The surface this antibody covers is mostly helical: two helical stretches, the tail that follows the second, and a little of the chain's opening loop. It belongs to aryl-sulfate sulfotransferase from Methylocystis bryophila, in a sequence that may represent just one domain.

The target: MEKNLDPGPPQKRSITIAGHKTSVSLEAAFWNVLRQLALDEGSSLAALVAKVDAGRGKANLSSALRVYALERTARAE

The starting antibody Fv: VH: QVQLVQSGAEVRKPGASVKVSCKASGDDFELSAISWVRQAPGQGLEWMGSIMIVFRKPAYAQKFQGRVTITADESTSTAYMELSSLRSEDTAIYYCARRNVTKAWLDSWGKGTLVTVSS VL: DIQMTQSPSTLSASIGDRVTITCRASEGIGKSLAWYQQKPGKAPKLLIYKASTLQSGAPSRFSGSGSGTDFTLTISSLQPDDFATYYCQQLHYNIITFGGGTKLEIK

The two are predicted to dock like this:
Amino acid sequence: MEKNLDPGPPQKRSITIAGHKTSVSLEAAFWNVLRQLALDEGSSLAALVAKVDAGRGKANLSSALRVYALERTARAE
Amino acid sequence: QVQLVQSGAEVRKPGASVKVSCKASGDDFELSAISWVRQAPGQGLEWMGSIMIVFRKPAYAQKFQGRVTITADESTSTAYMELSSLRSEDTAIYYCARRNVTKAWLDSWGKGTLVTVSS
Amino acid sequence: DIQMTQSPSTLSASIGDRVTITCRASEGIGKSLAWYQQKPGKAPKLLIYKASTLQSGAPSRFSGSGSGTDFTLTISSLQPDDFATYYCQQLHYNIITFGGGTKLEIK
């Protein structure tokens, strides 16, 4: 996290991806942005998480999701 | 739809500071970025800075860096802009405006706050 | 920062005219451009976003086009209510830039 942010504690969620249960912990700020991005794309939060998971390469999922959220607010369209 | 209610007109002397408030009503204050845009008499729109509420992260126009501070209070759904070291050319209407942090356009505007700086 | 060059700065036109206002970005911004209408003594009002999407409640005589660096706002048949100043706006990495404005005056 950036030094000057107070994001609050991570919040754990269980997300089913391709039939497998995956545990993801993210601060409330990131969950809120990801929910909005899912709405923008016309998808569920689970579907958005699955999409990011599929494209994350070697990054762990929580890190990939934080980067995704930050990129989409930095380059808002 | 978000409505933005700004604080009332202000008169200040050169060298003083002013703090303007912008209270948002409606859902999703956390997913807002609140921008401050001023307009001097007969002039165009000038962006001063913004704050993304969800990340508590301000951004400032280079011209105002060091003189402007933008803050927010989530519990009251209110953003603030403070401008210090006022000069007569800071006389303007100061608007707050809102965007969703995922969108690039300002979908709601306050009615503006007149700030007059005179000796 | 991205510069937004808006032209003309002042435009005189008659009721019924087709009016075109242009905005040029110093770098490519895709379709991330908005247009605002401002009447004297009032706050700006969103008119068009994403270069060409008309805001709910805006009259259908307004349209926007463009992508990349060159954008236009068109009024197909000018009405008395369209006497106003128009601004383009972009956002890039949380920095907002407005065009200089176009004051539309009735001839």
């Amino acid at each position: 996290m950036e030094k000057n942010l107070d994001p609050g504690p991570p919040q754990k969620r269980s997300i089913t991806i391709a039939g497998h249960k995956t545990s993801v912990s993210l601060e409330a700020a990131f969950w809120n942005v990801l929910r909005q991005l899912a709405l923008d794309e016309g998808s569920s939060l689970a579907a958005l998480v699955a999409k990011v998971d599929a494209g994350r390469g070697k990054a762990n999922l929580s890190s990939a999701l934080r980067v995704y959220a930050l990129e989409r607010t930095a380059r808002a369209e | 739809q978000v409505q933005l209610v700004q604080s009332g007109a202000e008169v200040r002397k050169p060298g003083a500071s002013v703090k303007v408030s912008c209270k948002a009503s409606g859902d999703d204050f956390e997913l807002s970025a609140i921008s401050w845009v001023r307009q001097a008499p007969g002039q165009g729109l000038e962006w001063m800075g913004s704050i993304m509420i969800v990340f508590r992260k301000p951004a400032y126009a280079q011209k105002f860096q060091g003189r402007v501070t933008i803050t927010a209070d989530e519990s009251t759904s209110t953003a603030y802009m403070e401008l210090s070291s006022l000069r007569s050319e800071d006389t303007a209407i100061y608007y707050c405006a809102r965007r969703n942090v995922t969108k690039a356009w300002l979908d709601s505007w306050g009615k503006g706050t007149l700030v007059t700086v005179s000796s | 920062d991205i510069q937004m060059t808006q032209s003309p700065s002042t435009l005189s036109a008659s009721i019924g005219d087709r009016v075109t206002i242009t905005c040029r970005a110093s770098e490519g911004i895709g379709k991330s451009l908005a247009w605002y209408q401002q009447k004297p003594g009032k706050a700006p009002k969103l008119l068009i976003y994403k270069a060409s999407t008309l805001q709910s409640g805006a009259p259908s005589r307004f349209s926007g086009s463009g992508s990349g660096t060159d954008f236009t706002l068109t009024i197909s048949s000018l009405q008395p209510d369209d006497f106003a100043t128009y601004y383009c706006q972009q956002l890039h990495y949380n920095i907002i830039t407005f065009g200089g404005g176009t004051k539309l005056e009735i001839k």

Numbering runs sequentially along each chain. Antibody residues carry a VH or VL label, and unlabelled residues are the target's. Every structure and verdict here is a computed prediction, with no experiment behind it.

At the start, VH loops lie across the helices while VL meets the tail. A script picks the swaps, and each candidate is compared with the best so far, the working design.

## Candidate 1

The swaps are VH Lys57→Arg, VL Ser32→Pro, VL Leu91→Asp and VL Tyr93→Glu. The tyrosine rests against Ala74 and Arg75 and hydrogen-bonds to both. The serine and leucine graze the tail, and the lysine has no lasting contact.

In a word, the prediction is worse, and the starting design stays. VL Glu93 only brushes Ala74, and VH Ala104 loses its packing against Glu77. A loosened hold on the tail is the likely cost, though no swap can be singled out.

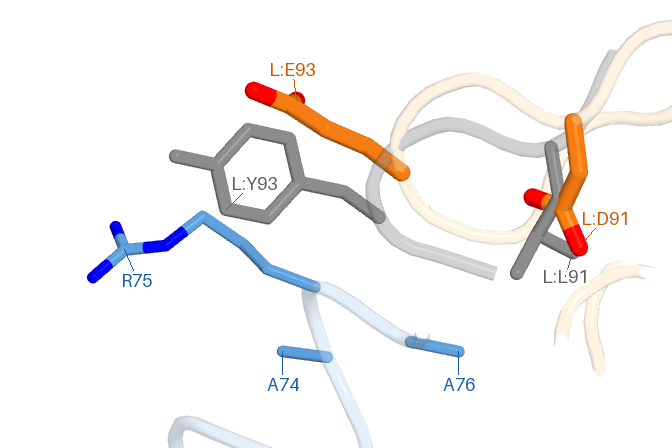
VL Tyr93→Glu and VL Leu91→Asp beside Ala74, Arg75 and Ala76, with old side chains gray, new ones orange and target residues blue. These views use one predicted model apiece and draw its polar contacts as dashes; the text counts only contacts that most of the models share.

## Candidate 2

VH Phe55→Leu comes with VL Lys50→Gln and VL Leu91→Phe. VH Phe55 nestles among Ala29, Phe30, Val33, Leu70 and Thr73, while both VL residues skim the tail.

The computed verdict is strongly detrimental, with no reliable binding pose. Leucine may be too small to span both helices as the ring does, but the VL swaps could share the blame.

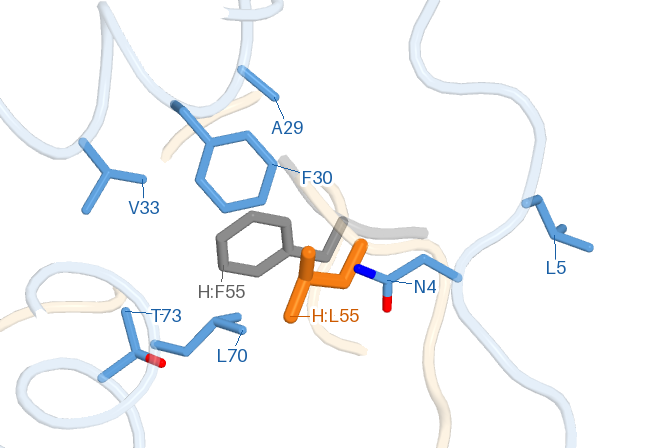
VH Phe55→Leu among Ala29, Phe30, Val33, Leu70 and Thr73.

## Candidate 3

This candidate combines VH Asp28→Asn, VH Asn100→Ser and VL His92→Asp. Only VH Asn100 has a consistent contact, against Gln36.

The trio appears beneficial to predicted binding and becomes the working design. VL Asp92 forms a salt bridge with Arg75, and VL Asn94 gains a backbone hydrogen bond to Ala74. These gains plausibly outweigh the losses: VH Ser100 leaves Gln36, and VH Thr102 gives up its backbone bond to Glu77.

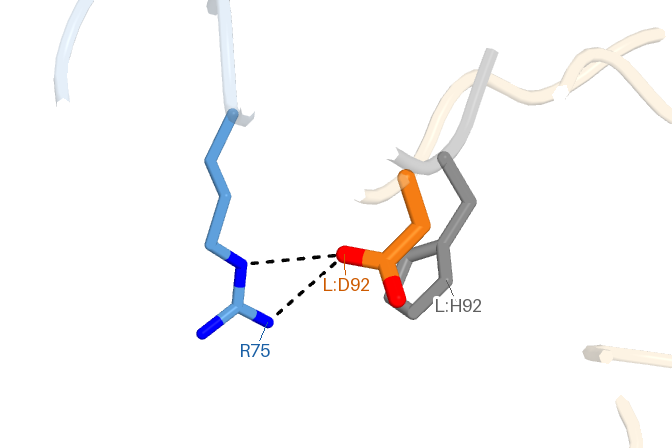
VL His92→Asp beside Arg75.

## Candidate 4

VH Arg99→Ser alters a residue in the third VH loop that only brushes Thr73 and Ala76.

The effect on the modelled hold: much looser, with no dependable pose. Such light contacts don't explain the drop. Perhaps the arginine supports the shape of its loop.

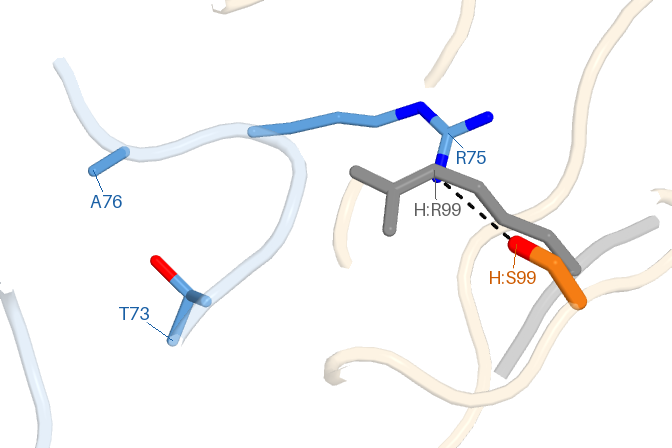
VH Arg99→Ser near Thr73, Arg75 and Ala76.

## Candidate 5

Here the swaps are VH Asn28→Lys, VH Met52→Asn, VL Ser32→Asp and VL Tyr93→Trp. The tyrosine bonds to Ala74 and Arg75, the methionine grazes Thr73, the serine skims the tail, and VH Asn28 has no regular partner.

Summed up briefly, the forecast is far worse. No convincing complex emerges, so the cause stays open, although tryptophan's bulk or a new negative charge near Glu77 could contribute.

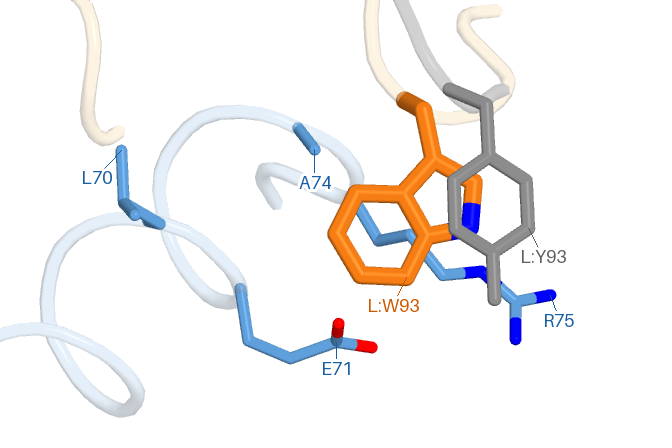
VL Tyr93→Trp, overlaid on the working design's pose, near Leu70, Glu71, Ala74 and Arg75.

## Candidate 6

VL Tyr93→Asp stands alone. The tyrosine shares a backbone hydrogen bond with Ala74, and both leans on and bonds to Arg75.

The predicted verdict is beneficial, and the swap is carried forward. VL Asp93 keeps the backbone bond but drops the Arg75 contacts, while VH Arg99 gains a hydrogen bond to Thr73's backbone. That bond may help, as may a small acid near positively charged Arg75.

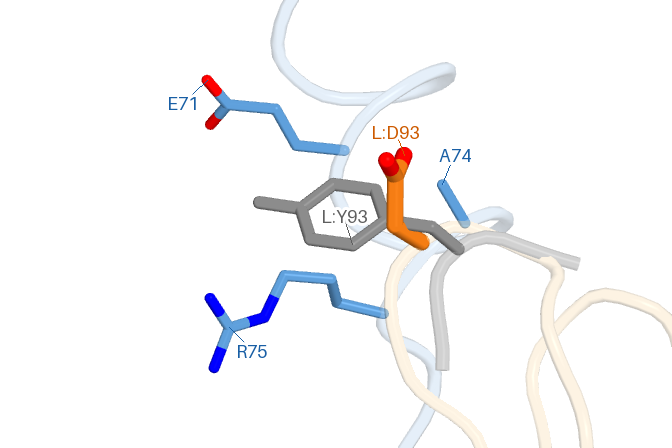
VL Tyr93→Asp beside Glu71, Ala74 and Arg75.

## Candidate 7

VH Asn28→Phe, VH Arg99→Tyr and VH Ala104→Ser join VL Asp92→Asn. The arginine bonds to Thr73, the alanine rests on Glu77 and the aspartate pairs with Arg75. VH Asn28 holds nothing steadily.

The set appears highly detrimental to modelled binding, leaving no trustworthy pose. Removing both the arginine and a salt-bridging charge is a plausible cause.

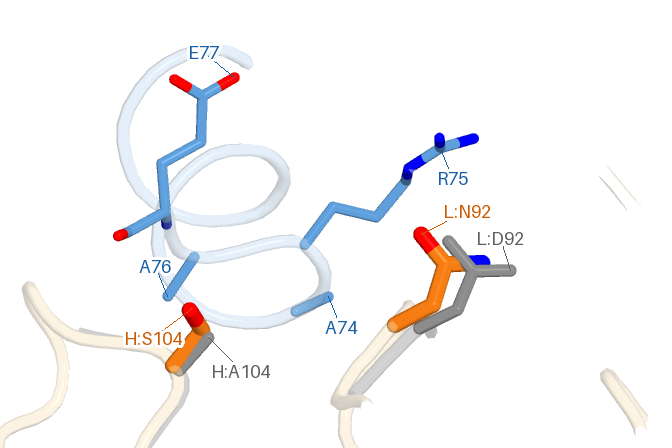
VH Ala104→Ser and VL Asp92→Asn, overlaid on the working design's pose, beside Ala74 through Glu77.

## Candidate 8

VH Val54→Ile adds one carbon to a side chain tucked against Ala29 and Val33.

The expected effect on the grip: looser, so valine stays. Isoleucine touches the same residues, which leaves the result unexplained by contacts. The spot may simply fit valine's size.

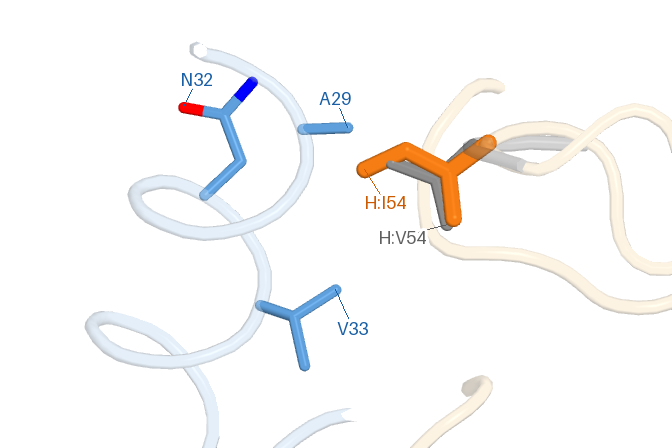
VH Val54→Ile beside Ala29, Asn32 and Val33.

## Candidate 9

The swaps are VH Val54→Ser, VH Arg56→Lys, VL Asp92→Tyr and VL Asn94→Glu. The valine meets Ala29 and Val33, the arginine sits near like-charged Lys3, and the VL pair holds Arg75 and Ala74.

Put shortly, the prediction is much worse. VH Ser54 loses Val33, VL Tyr92 merely grazes Arg75, and VL Glu94 lets go of Ala74. Other helix contacts vanish too. New bonds from VH Thr102 and VH Lys103 to Glu77 apparently cannot offset losses on both chains.

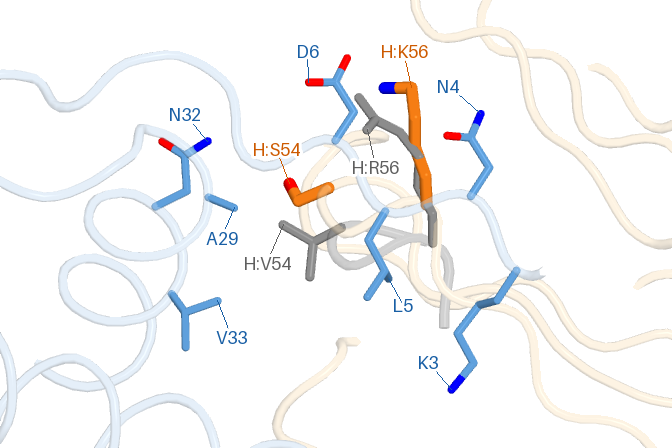
VH Val54→Ser and VH Arg56→Lys near Lys3 through Asp6, Ala29 and Val33.

## Candidate 10

VH Arg56→Lys, VH Arg99→Ser and VL Leu91→Phe change residues that, respectively, lie near Lys3, bond to Thr73 and press against Ala76.

The computed verdict comes back as severely detrimental, without a credible pose. VH Arg99→Ser is the leading suspect, since it did similar damage alone in candidate 4.

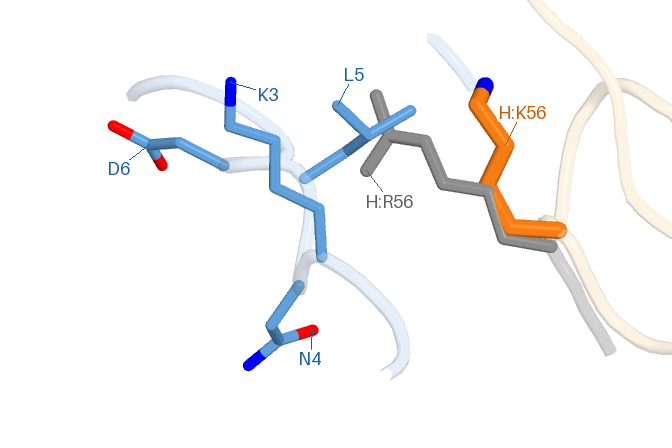
VH Arg56→Lys near Lys3, Asn4, Leu5 and Asp6.

## Candidate 11

VH Lys57→Ile replaces a residue in the second VH loop that has no persistent target contact.

The swap appears inconsequential for predicted binding and is not kept. Isoleucine doesn't engage the target either, which probably explains the indifference.

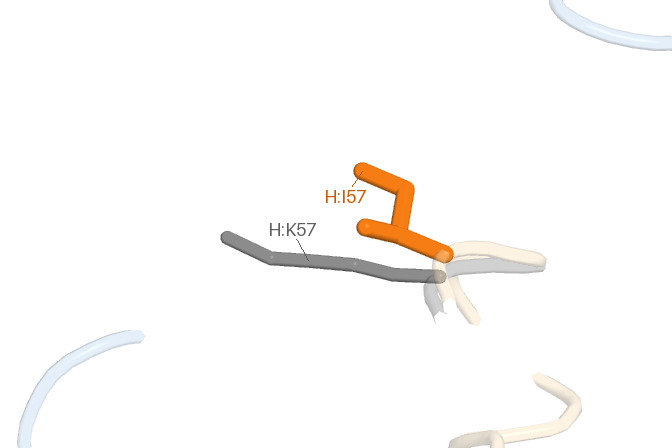
VH Lys57→Ile, with no target residue close enough to draw.

## Candidate 12

VH Asn28→Ser and VH Arg99→Gln accompany VL Asp93→His. The arginine bonds to Thr73's backbone and the aspartate to Ala74's, while the asparagine has no stable contact.

The effect on the predicted hold: far looser. VL His93 keeps its backbone bond, but VH Gln99 loses Thr73, the VL Asp92 salt bridge breaks, and VL Asn94 loses its bond to Ala74. That unravelling likely outweighs VH Phe55's renewed packing against Thr73.

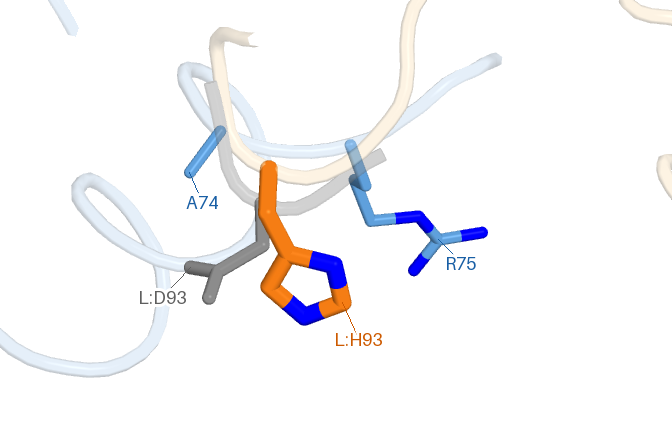
VL Asp93→His beside Ala74 and Arg75.

## Candidate 13

All the swaps are in VH: Met52→Gln, Lys57→Ile, Pro58→Ile and Ser100→Ile. Only the methionine touches the target consistently, lying against Thr73.

One word covers the prediction: better. All four enter the working design. VH Gln52 hydrogen-bonds to Thr73, VH Ile100 rests on Gln36, VH Ile57 brushes Leu70, and VH Ile58 finds no partner. VH Phe55 and VH Ala104 gain packing against Thr73 and Ala76 respectively, though VH Lys103 loses its salt bridge to Asp40. A closer fit to the helices seems responsible, with the credit belonging to the set.

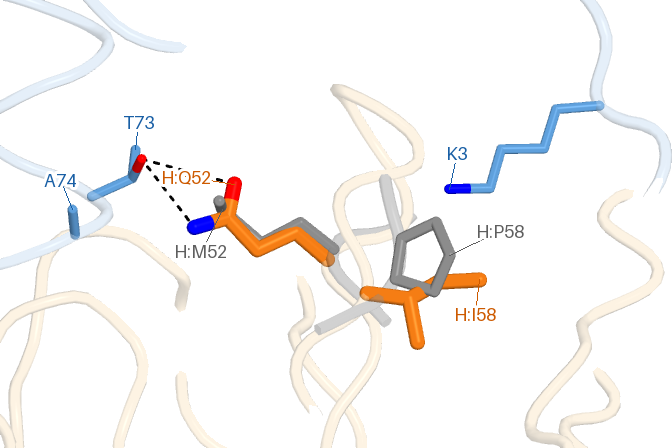
VH Met52→Gln and VH Pro58→Ile with Lys3, Thr73 and Ala74.

## Candidate 14

VH Thr102→Tyr and VH Lys103→Trp come with VL Ser32→Arg and VL Asp93→Glu. The threonine sits against Gln36 and Leu37 and bonds to Asp40. The aspartate, still bonded to Ala74, now also forms a salt bridge with Arg75. The lysine and serine make only glancing contacts.

The modelled verdict is heavily detrimental, and no pose can be trusted. Two large aromatics may crowd the helix near Asp40, but the VL swaps cannot be cleared.

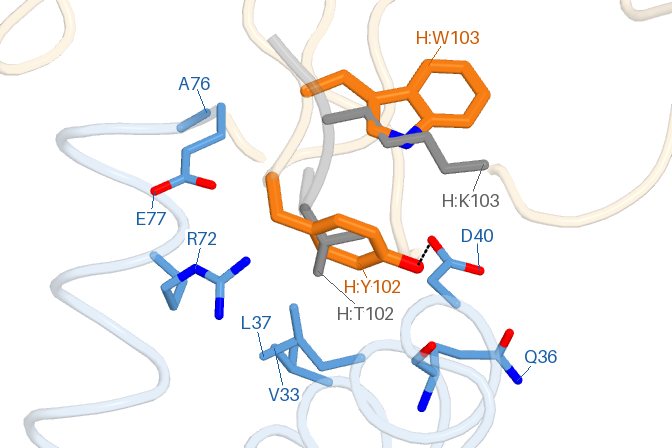
VH Thr102→Tyr and VH Lys103→Trp near Gln36, Leu37, Asp40 and Ala76.

## Candidate 15

The swaps are VH Leu31→Arg, VH Phe55→Trp and VH Arg99→Pro. The leucine lies along Asn32, Val33 and Gln36, the phenylalanine spans both helices, and the arginine bonds to Thr73.

Together they appear very detrimental to predicted binding, with no reliable placement on the target. Each could hurt, by putting charge against Val33, overfilling a hydrophobic patch or kinking a loop.

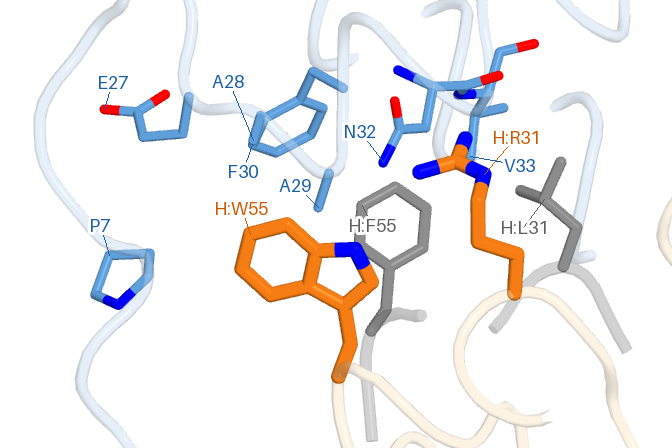
VH Phe55→Trp and VH Leu31→Arg, overlaid on the working design's pose, near Ala29, Phe30, Asn32 and Val33.

## What this target wants

The best design is candidate 13, predicted to bind far better than the start, with a confidently modelled interface. Its VH carries Asp28→Asn, Met52→Gln, Lys57→Ile, Pro58→Ile and Asn100→Ile, and its VL carries His92→Asp and Tyr93→Asp.

Its sequence: VH: QVQLVQSGAEVRKPGASVKVSCKASGDNFELSAISWVRQAPGQGLEWMGSIQIVFRIIAYAQKFQGRVTITADESTSTAYMELSSLRSEDTAIYYCARRIVTKAWLDSWGKGTLVTVSS VL: DIQMTQSPSTLSASIGDRVTITCRASEGIGKSLAWYQQKPGKAPKLLIYKASTLQSGAPSRFSGSGSGTDFTLTISSLQPDDFATYYCQQLDDNIITFGGGTKLEIK

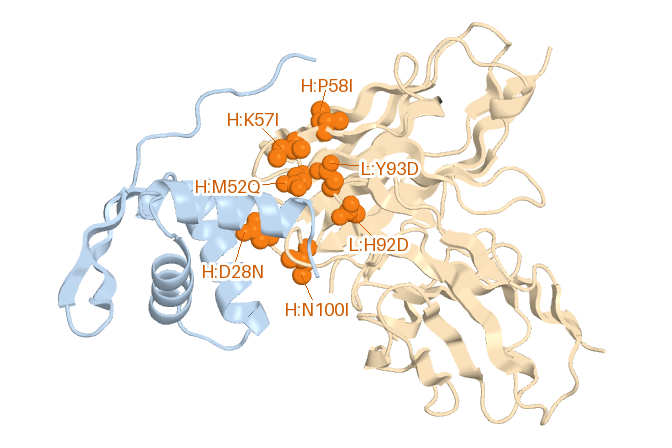
The final complex, with the target pale blue, the antibody pale orange and side chains that differ from the start as orange spheres.

On the helices, the predictions favor well-sized hydrophobic side chains: VH Leu31, VH Val54 and VH Phe55 around Val33, with VH Ile100 against Gln36. Polar partners surround them, linking VH Glu30 to Asn32, VH Thr102 to Asp40, and VH Gln52 and VH Arg99 to Thr73.

At the tail, they favor short acids, VL Asp92 and VL Asp93, beside Arg75, along with backbone bonds from VL Asp93 and VL Asn94 to Ala74. Of the retained swaps, only VL Tyr93→Asp shows a predicted benefit in isolation.

Above all, the predictions argue against replacing VH Arg99, since every candidate that does so fares far worse. They also disfavor enlarging VH Val54. More tentatively, because the evidence comes from combined swaps, they discourage resizing VH Phe55, removing the charge of VL Asp92, or putting bulky aromatics at VH positions 102 and 103.